# Nanobody edits at the surface of an ACP-like domain

The target is an ACP-like domain-containing protein from Pseudomonadota. The binding site spans several strands and their neighbouring loops.

Target sequence: MKALKTLAPALVLGMALTGVAHAETMDARQADATTTKVRQTAYQCSIGGKVKVTYGLNKQNLPTYAKAHLGGKTRFLPINLAHSDIAGTSFGDENSWNIDTSALTLNNYHKADLMVQDPDSVIAYKNCRVIGTKKIKG

Starting nanobody (VHH): QVQLVESGGGLVRPGGSLRLSCAASGSISSMFYMGWYRQAPGKQRELVARILRNGFISYADSVKGRFTISRDNAKNAVYLQMNSLKPEDTAVYYCNADPSMSSDDEYWGQGTQVTVSS

The two are predicted to dock like this:
Amino acid sequence: MKALKTLAPALVLGMALTGVAHAETMDARQADATTTKVRQTAYQCSIGGKVKVTYGLNKQNLPTYAKAHLGGKTRFLPINLAHSDIAGTSFGDENSWNIDTSALTLNNYHKADLMVQDPDSVIAYKNCRVIGTKKIKG
Amino acid sequence: QVQLVESGGGLVRPGGSLRLSCAASGSISSMFYMGWYRQAPGKQRELVARILRNGFISYADSVKGRFTISRDNAKNAVYLQMNSLKPEDTAVYYCNADPSMSSDDEYWGQGTQVTVSS
């Protein structure tokens, strides 16, 4: 499905189209603007140690973004709709940090699995257990 | 457990192509990710390409545009198409697989040699 080169000719720039790296993720302004609930999950991971991930969710209780302090900086990673399905949720893309979780909802954020890849696709966090949660908004 | 067997390595001139195959003894559709690493003499093993179950693909910068990873669940195999090969691609190539983001139980193949030499 996504094995083709993403260099689709004549794609309309600035529009969300499938097959382009930035077109696979929700626009960051839209992700922020549609978020009505914010939850934070703290993890202890066998690879990478401790990390906290802040999840945005919309009024349908579905994810919009993941935010975490990664590589010395806060990273805001919109949901990657092209690579999210009933088996798992993906945030970010191959040119940035990428966060994968179990299929995230308001009902399961407190027990979601986690893997994080850095921009060089090195696995930064994996095999994580939840050590705490926090309701931030909504 | 899953066993991984690589094939398709060999000697090729610069600019040539090879296609590596990784056959799995168990279903690859249940793996969270599969990928290819390589190790040249005296160097650390490095990621070449990874494909996640959801289709997310990543490549090392040094191979982008030249190598393509793909997966065929029906044939229970993962492939690495290597084009425009350079001498610096010479290495043993290893297939690996991980069944879950919540475990550390990676599987590794024994490796296949790729030699790019004029």

Residues are numbered sequentially along each chain, without an antibody numbering scheme. All structures here are predictions, and the binding outcomes are computed from them rather than measured. Each candidate is made from the best design so far and compared with it.

## Around target M115

The first candidate carries Y33I in CDR1, where the tyrosine rests against target M115 and I123. Computed binding goes up, and the edit is kept. Isoleucine touches only M115, while binder L52 also reaches M115 and the binder's Y59 backbone gains a hydrogen bond to target E94. A smaller nonpolar side chain may let CDR2 settle closer.

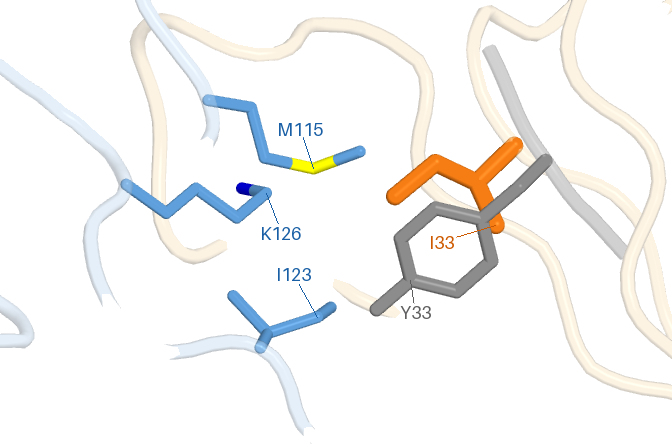
Y33I beside target M115, I123 and K126, with the old side chain gray, the new one orange and target residues blue. Throughout, dashed lines are the polar contacts of just the one model drawn; a bond that most other predictions lack is treated as absent in the text.

I33T replaces that isoleucine and its contact with target M115. The candidate is predicted to bind much more weakly. Threonine holds no lasting contact, and binder L52 loses M115 too. Threonine is probably too short and polar for this patch.

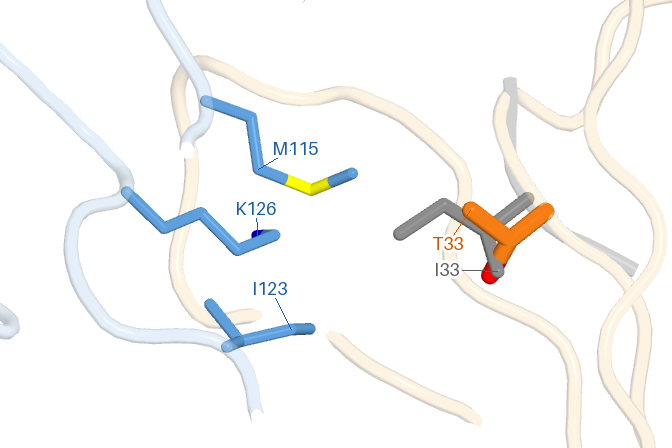
I33T with target M115, I123 and K126.

L52V shortens the CDR2 leucine lying against target M115. Computed binding falls sharply. Valine only grazes target D100 and Q117, binder M101 loses M115, and the Y59 bond to target E94 disappears. Leucine's reach seems to hold a nonpolar cluster together.

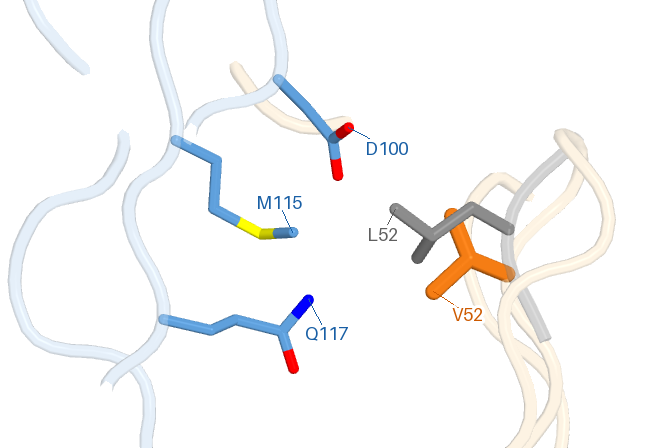
L52V with target D100, M115 and Q117.

## The H83 loop and the K126–N127 edge

N54E changes a CDR2 asparagine that leans on target H83 and hydrogen-bonds to its backbone and to D100. Computed binding goes far down. The complex cannot be placed reliably, so new contacts are unknown. Glutamate is longer, cannot donate side-chain hydrogen bonds and may be repelled by D100.

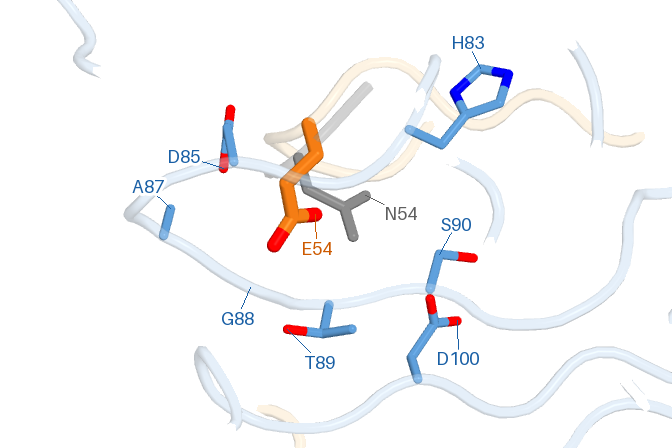
N54E with target H83, G88, S90 and D100.

In CDR3, S103W enlarges a serine whose backbone hydrogen-bonds to target K126. This candidate is predicted to bind more weakly. The backbone bond survives, but binder D104 loses its bond to target S46 and its packing against N127. The bulky ring may disturb its neighbour without adding contacts of its own.

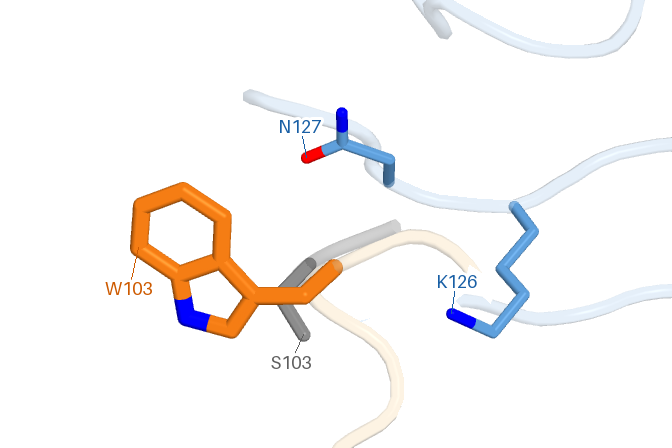
S103W near target K126 and N127.

The next candidate combines F32V and D104S. Binder F32 touches target M115, while D104 hydrogen-bonds to target S46 and N127. Computed binding goes up, and both edits join Y33I in the best design so far. V32 makes no consistent contact and S104 only brushes N127. Binder L47, R50 and R53 gain packing against target S121, Q117 and A87, respectively, though hydrogen bonds from N54, S58 and S100 are lost. The interface may reseat favorably, but neither edit can be credited alone.

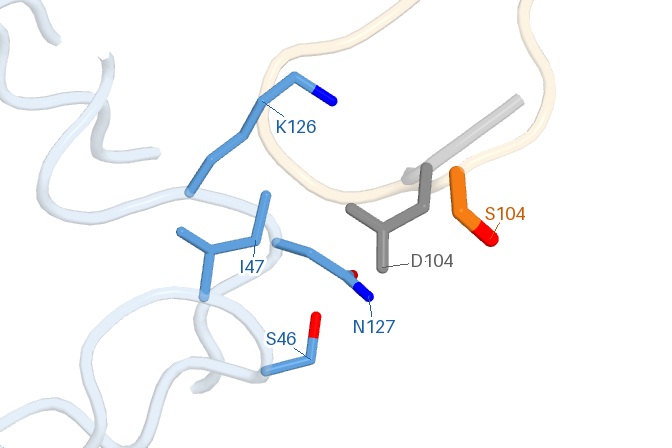
D104S with target S46, K126 and N127.

## The central strands and the E94 and S121 loops

R50Q and M101W come together. In CDR2, R50 hydrogen-bonds to target Q117 and the S121 backbone and lies against I123. In CDR3, M101 nestles among target D100, T101 and D113 to M115, with a backbone bond to N127. The pair is predicted to bind far more weakly. The binder shifts, Q50 merely skims S121 and I123, and binder N54 loses its bond to H83. W101 keeps most of methionine's contacts, hinting that position 50 is the costlier change.

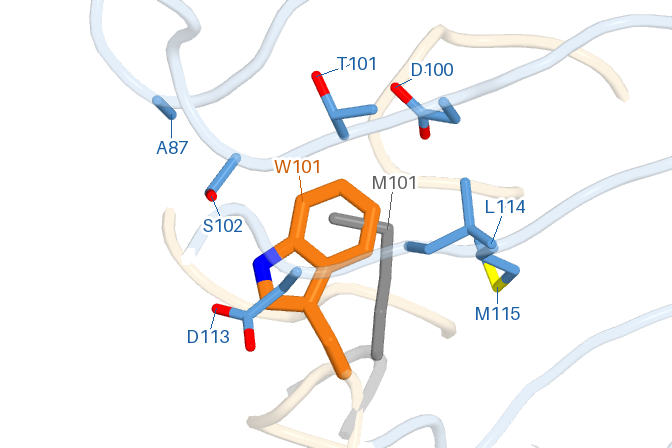
M101W among target D100, T101, D113, L114 and M115.

S100G removes a CDR3 side chain that only lightly contacts target D113 and K126. Computed binding drops steeply. Glycine still grazes K126, but distant links vanish, from binder N54, Y59 and K64 to target G88, S121 and E94, respectively. Local contacts do not explain this; added loop flexibility might.

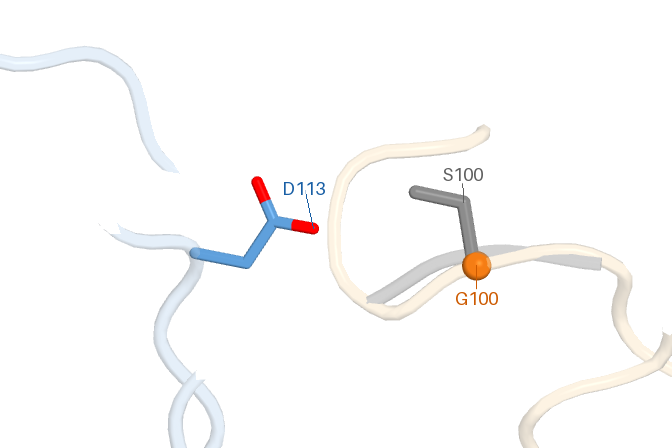
S100G near target D113.

Y59L alters a CDR2 residue whose backbone hydrogen-bonds to target E94 and S121. Computed binding is about unchanged, and tyrosine stays. Leucine only brushes S121, so the aromatic ring appears dispensable.

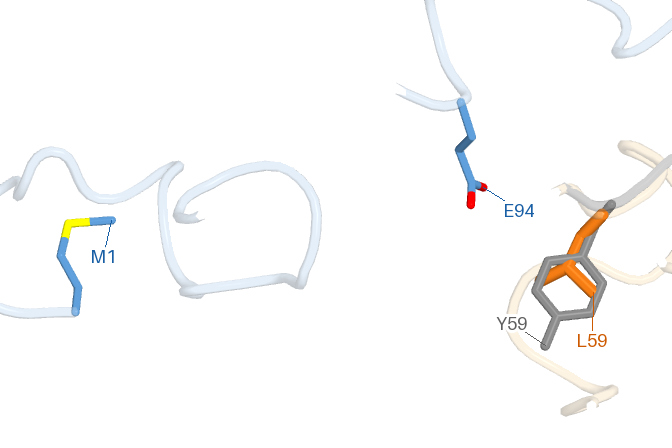
Y59L near target M1 and E94.

R50E is paired with Y59S, altering both the arginine that engages target Q117, S121 and I123 and the tyrosine whose backbone binds E94 and S121. Computed binding goes down greatly. No dependable binding orientation emerges. Reversing a charge on an acidic site is a plausible cause, but the edits are not separated.

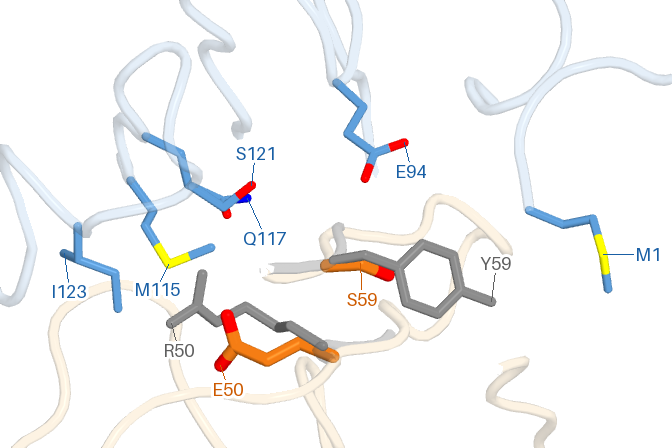
R50E and Y59S laid onto the earlier design's pose, with target E94, Q117, S121 and I123.

R50Q now appears alone, replacing the arginine at target Q117, S121 and I123. The nanobody is predicted to bind much more weakly. Glutamine retains only the S121 backbone bond, and contacts rearrange around CDR2. This edit could account for the earlier drop with M101W, leaving tryptophan's own effect unknown.

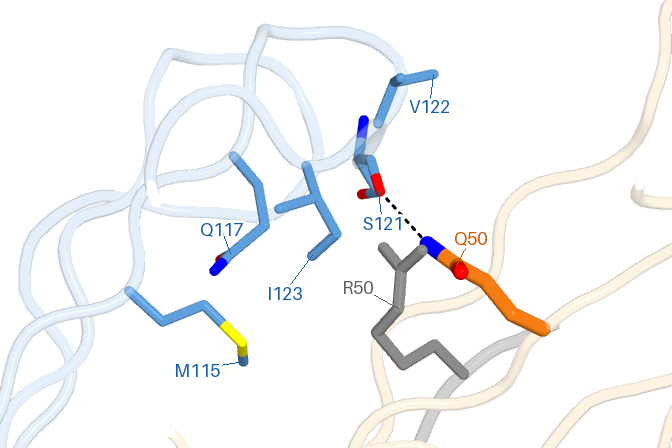
R50Q with target Q117, S121 and I123.

I57Q changes a CDR2 isoleucine in glancing contact with target E94. Computed binding holds roughly level, and the edit is not adopted. Glutamine's contact is just as slight, suggesting a peripheral position.

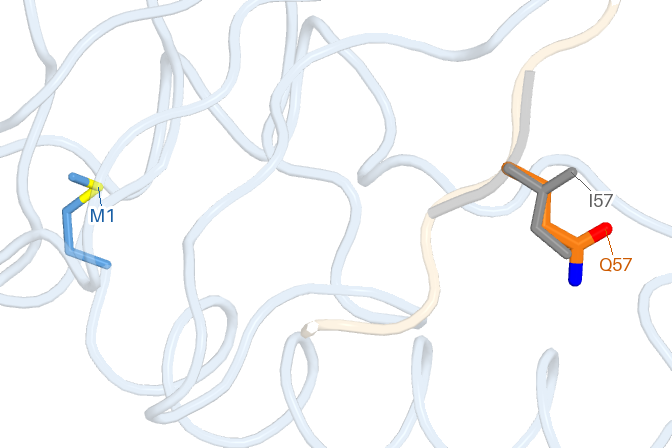
I57Q near target M1.

R50K substitutes another positive side chain for the arginine that meets target Q117, S121 and I123. Computed binding falls a long way. Lysine keeps both hydrogen bonds but loses I123, and binder L52 loses target D100 and M115. Charge alone seems insufficient: arginine's long side chain and flat guanidinium group probably support the surrounding packing.

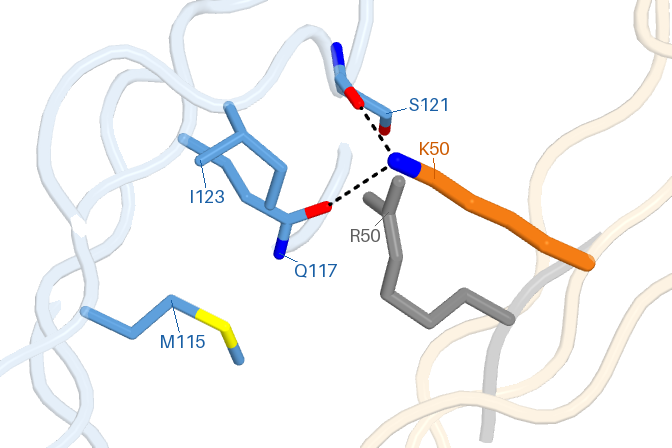
R50K with target M115, Q117, S121 and I123.

Y59R replaces the tyrosine whose backbone bonds to target E94 and S121. The candidate is predicted to bind more tightly and becomes the best design so far. Arginine preserves both bonds and adds a salt bridge to E94. Binder K64 trades its own salt bridge for a bond to the E94 backbone, and F56 moves from E94 toward target S90 and D100. Arginine likely offers an acid-pairing side chain that tyrosine and leucine cannot.

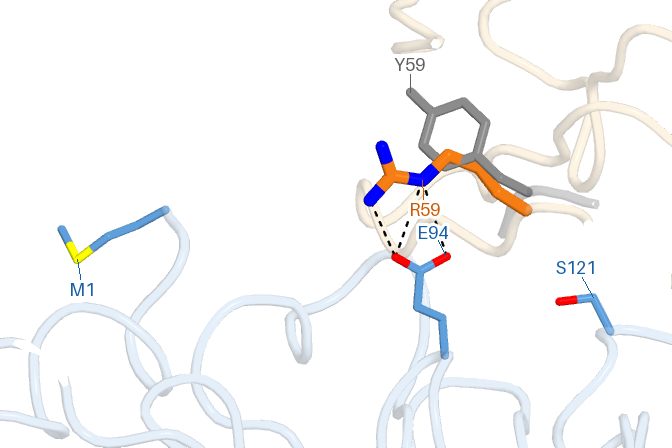
Y59R with target E94 and S121.

## CDR2 and the charged residues of the site

L52T and F56L change two CDR2 residues. L52 lies against target D100 and M115, and F56 against H83, S90, D93, N98 and D100. Together they send computed binding sharply down. T52 scarcely reaches Q117, L56 loses S90 and D100, and binder R50 loses its Q117 bond. Shortening position 52 may be enough, as with valine, so the share of F56L is uncertain.

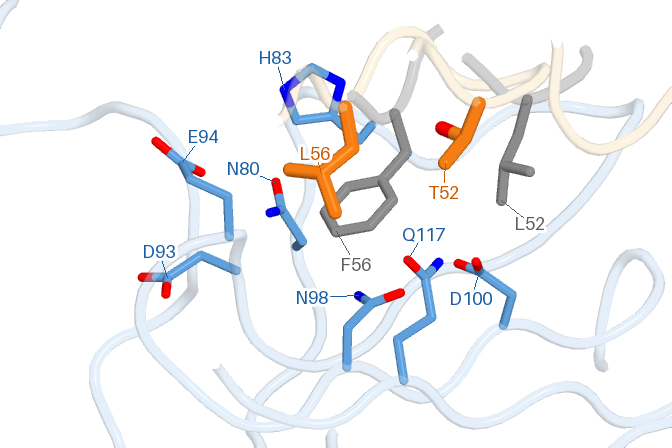
L52T and F56L with target H83, D93, N98, D100 and Q117.

N54D accompanies S104R. Binder N54 hydrogen-bonds to target S90 and the backbones of H83 and G88, while S104 just grazes N127. The result is predicted to bind far more weakly. D54 loses both backbone bonds and sits near the like-charged target D100, and R104 finds no stable partner. As with N54E, an acid here seems unsuitable, although S104R may contribute.

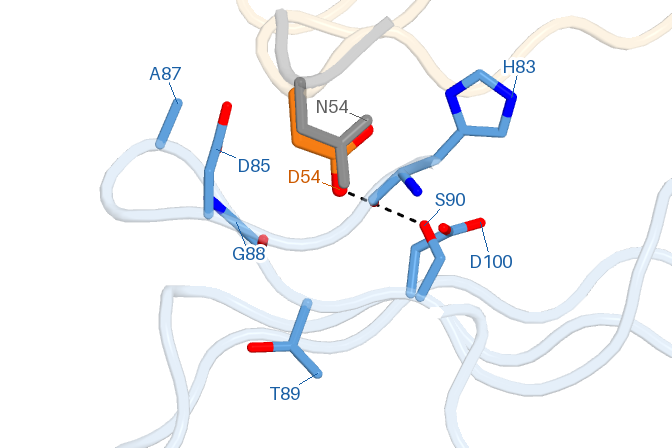
N54D with target H83, A87, G88, S90 and D100.

S58A is combined with D98K. In CDR2, S58 hydrogen-bonds to target Q117, and in CDR3, D98 forms a salt bridge with target K126. Computed binding declines steeply. The predicted arrangement is too uncertain to read contacts from. Losing the hydroxyl and setting lysine against lysine could each be responsible.

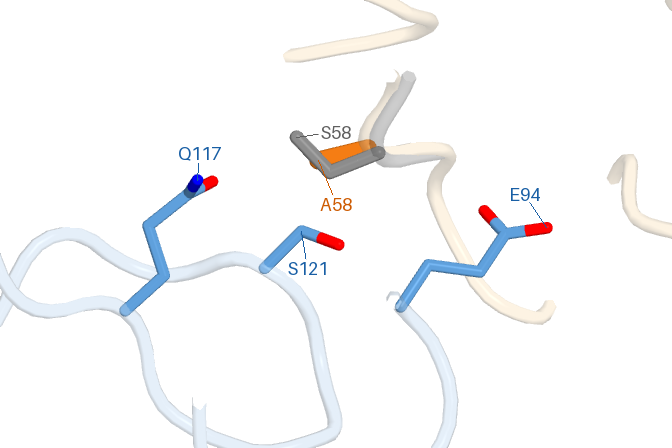
S58A laid onto the earlier design's pose, with target E94, Q117 and S121.

## The interface as a whole

The best design overall carries F32V, Y33I, Y59R and D104S. It is predicted to bind much more tightly than the starting nanobody, with a confidently modelled interface.

Final sequence: QVQLVESGGGLVRPGGSLRLSCAASGSISSMVIMGWYRQAPGKQRELVARILRNGFISRADSVKGRFTISRDNAKNAVYLQMNSLKPEDTAVYYCNADPSMSSSDEYWGQGTQVTVSS

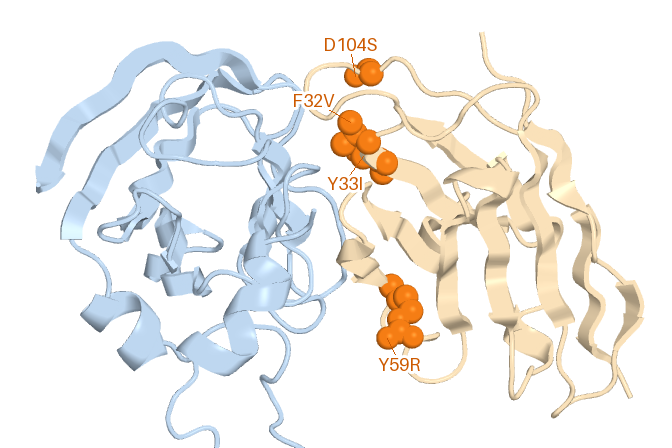
The final complex, with the target pale blue, the binder pale orange and side chains that differ from the start as orange spheres.

The predictions favor medium-sized nonpolar side chains around target M115, supplied by binder I33, L52 and M101; shorter replacements at 33 and 52 fare poorly. They favor arginine at binder position 50, against target Q117, S121 and I123, where even lysine falls short. A second arginine at 59 pairs with target E94, and a neutral asparagine at 54 bonds to the target's H83–G88 loop. Binder F56, S58 and D98 provide aromatic packing, a hydrogen bond to target Q117 and a salt bridge to target K126, though each was changed only alongside another edit.

The predictions argue against acids at binder position 54, glycine at 100 and tryptophan at 103. Position 57 tolerates glutamine, and the smaller residues at 32 and 104 are supported only as a pair.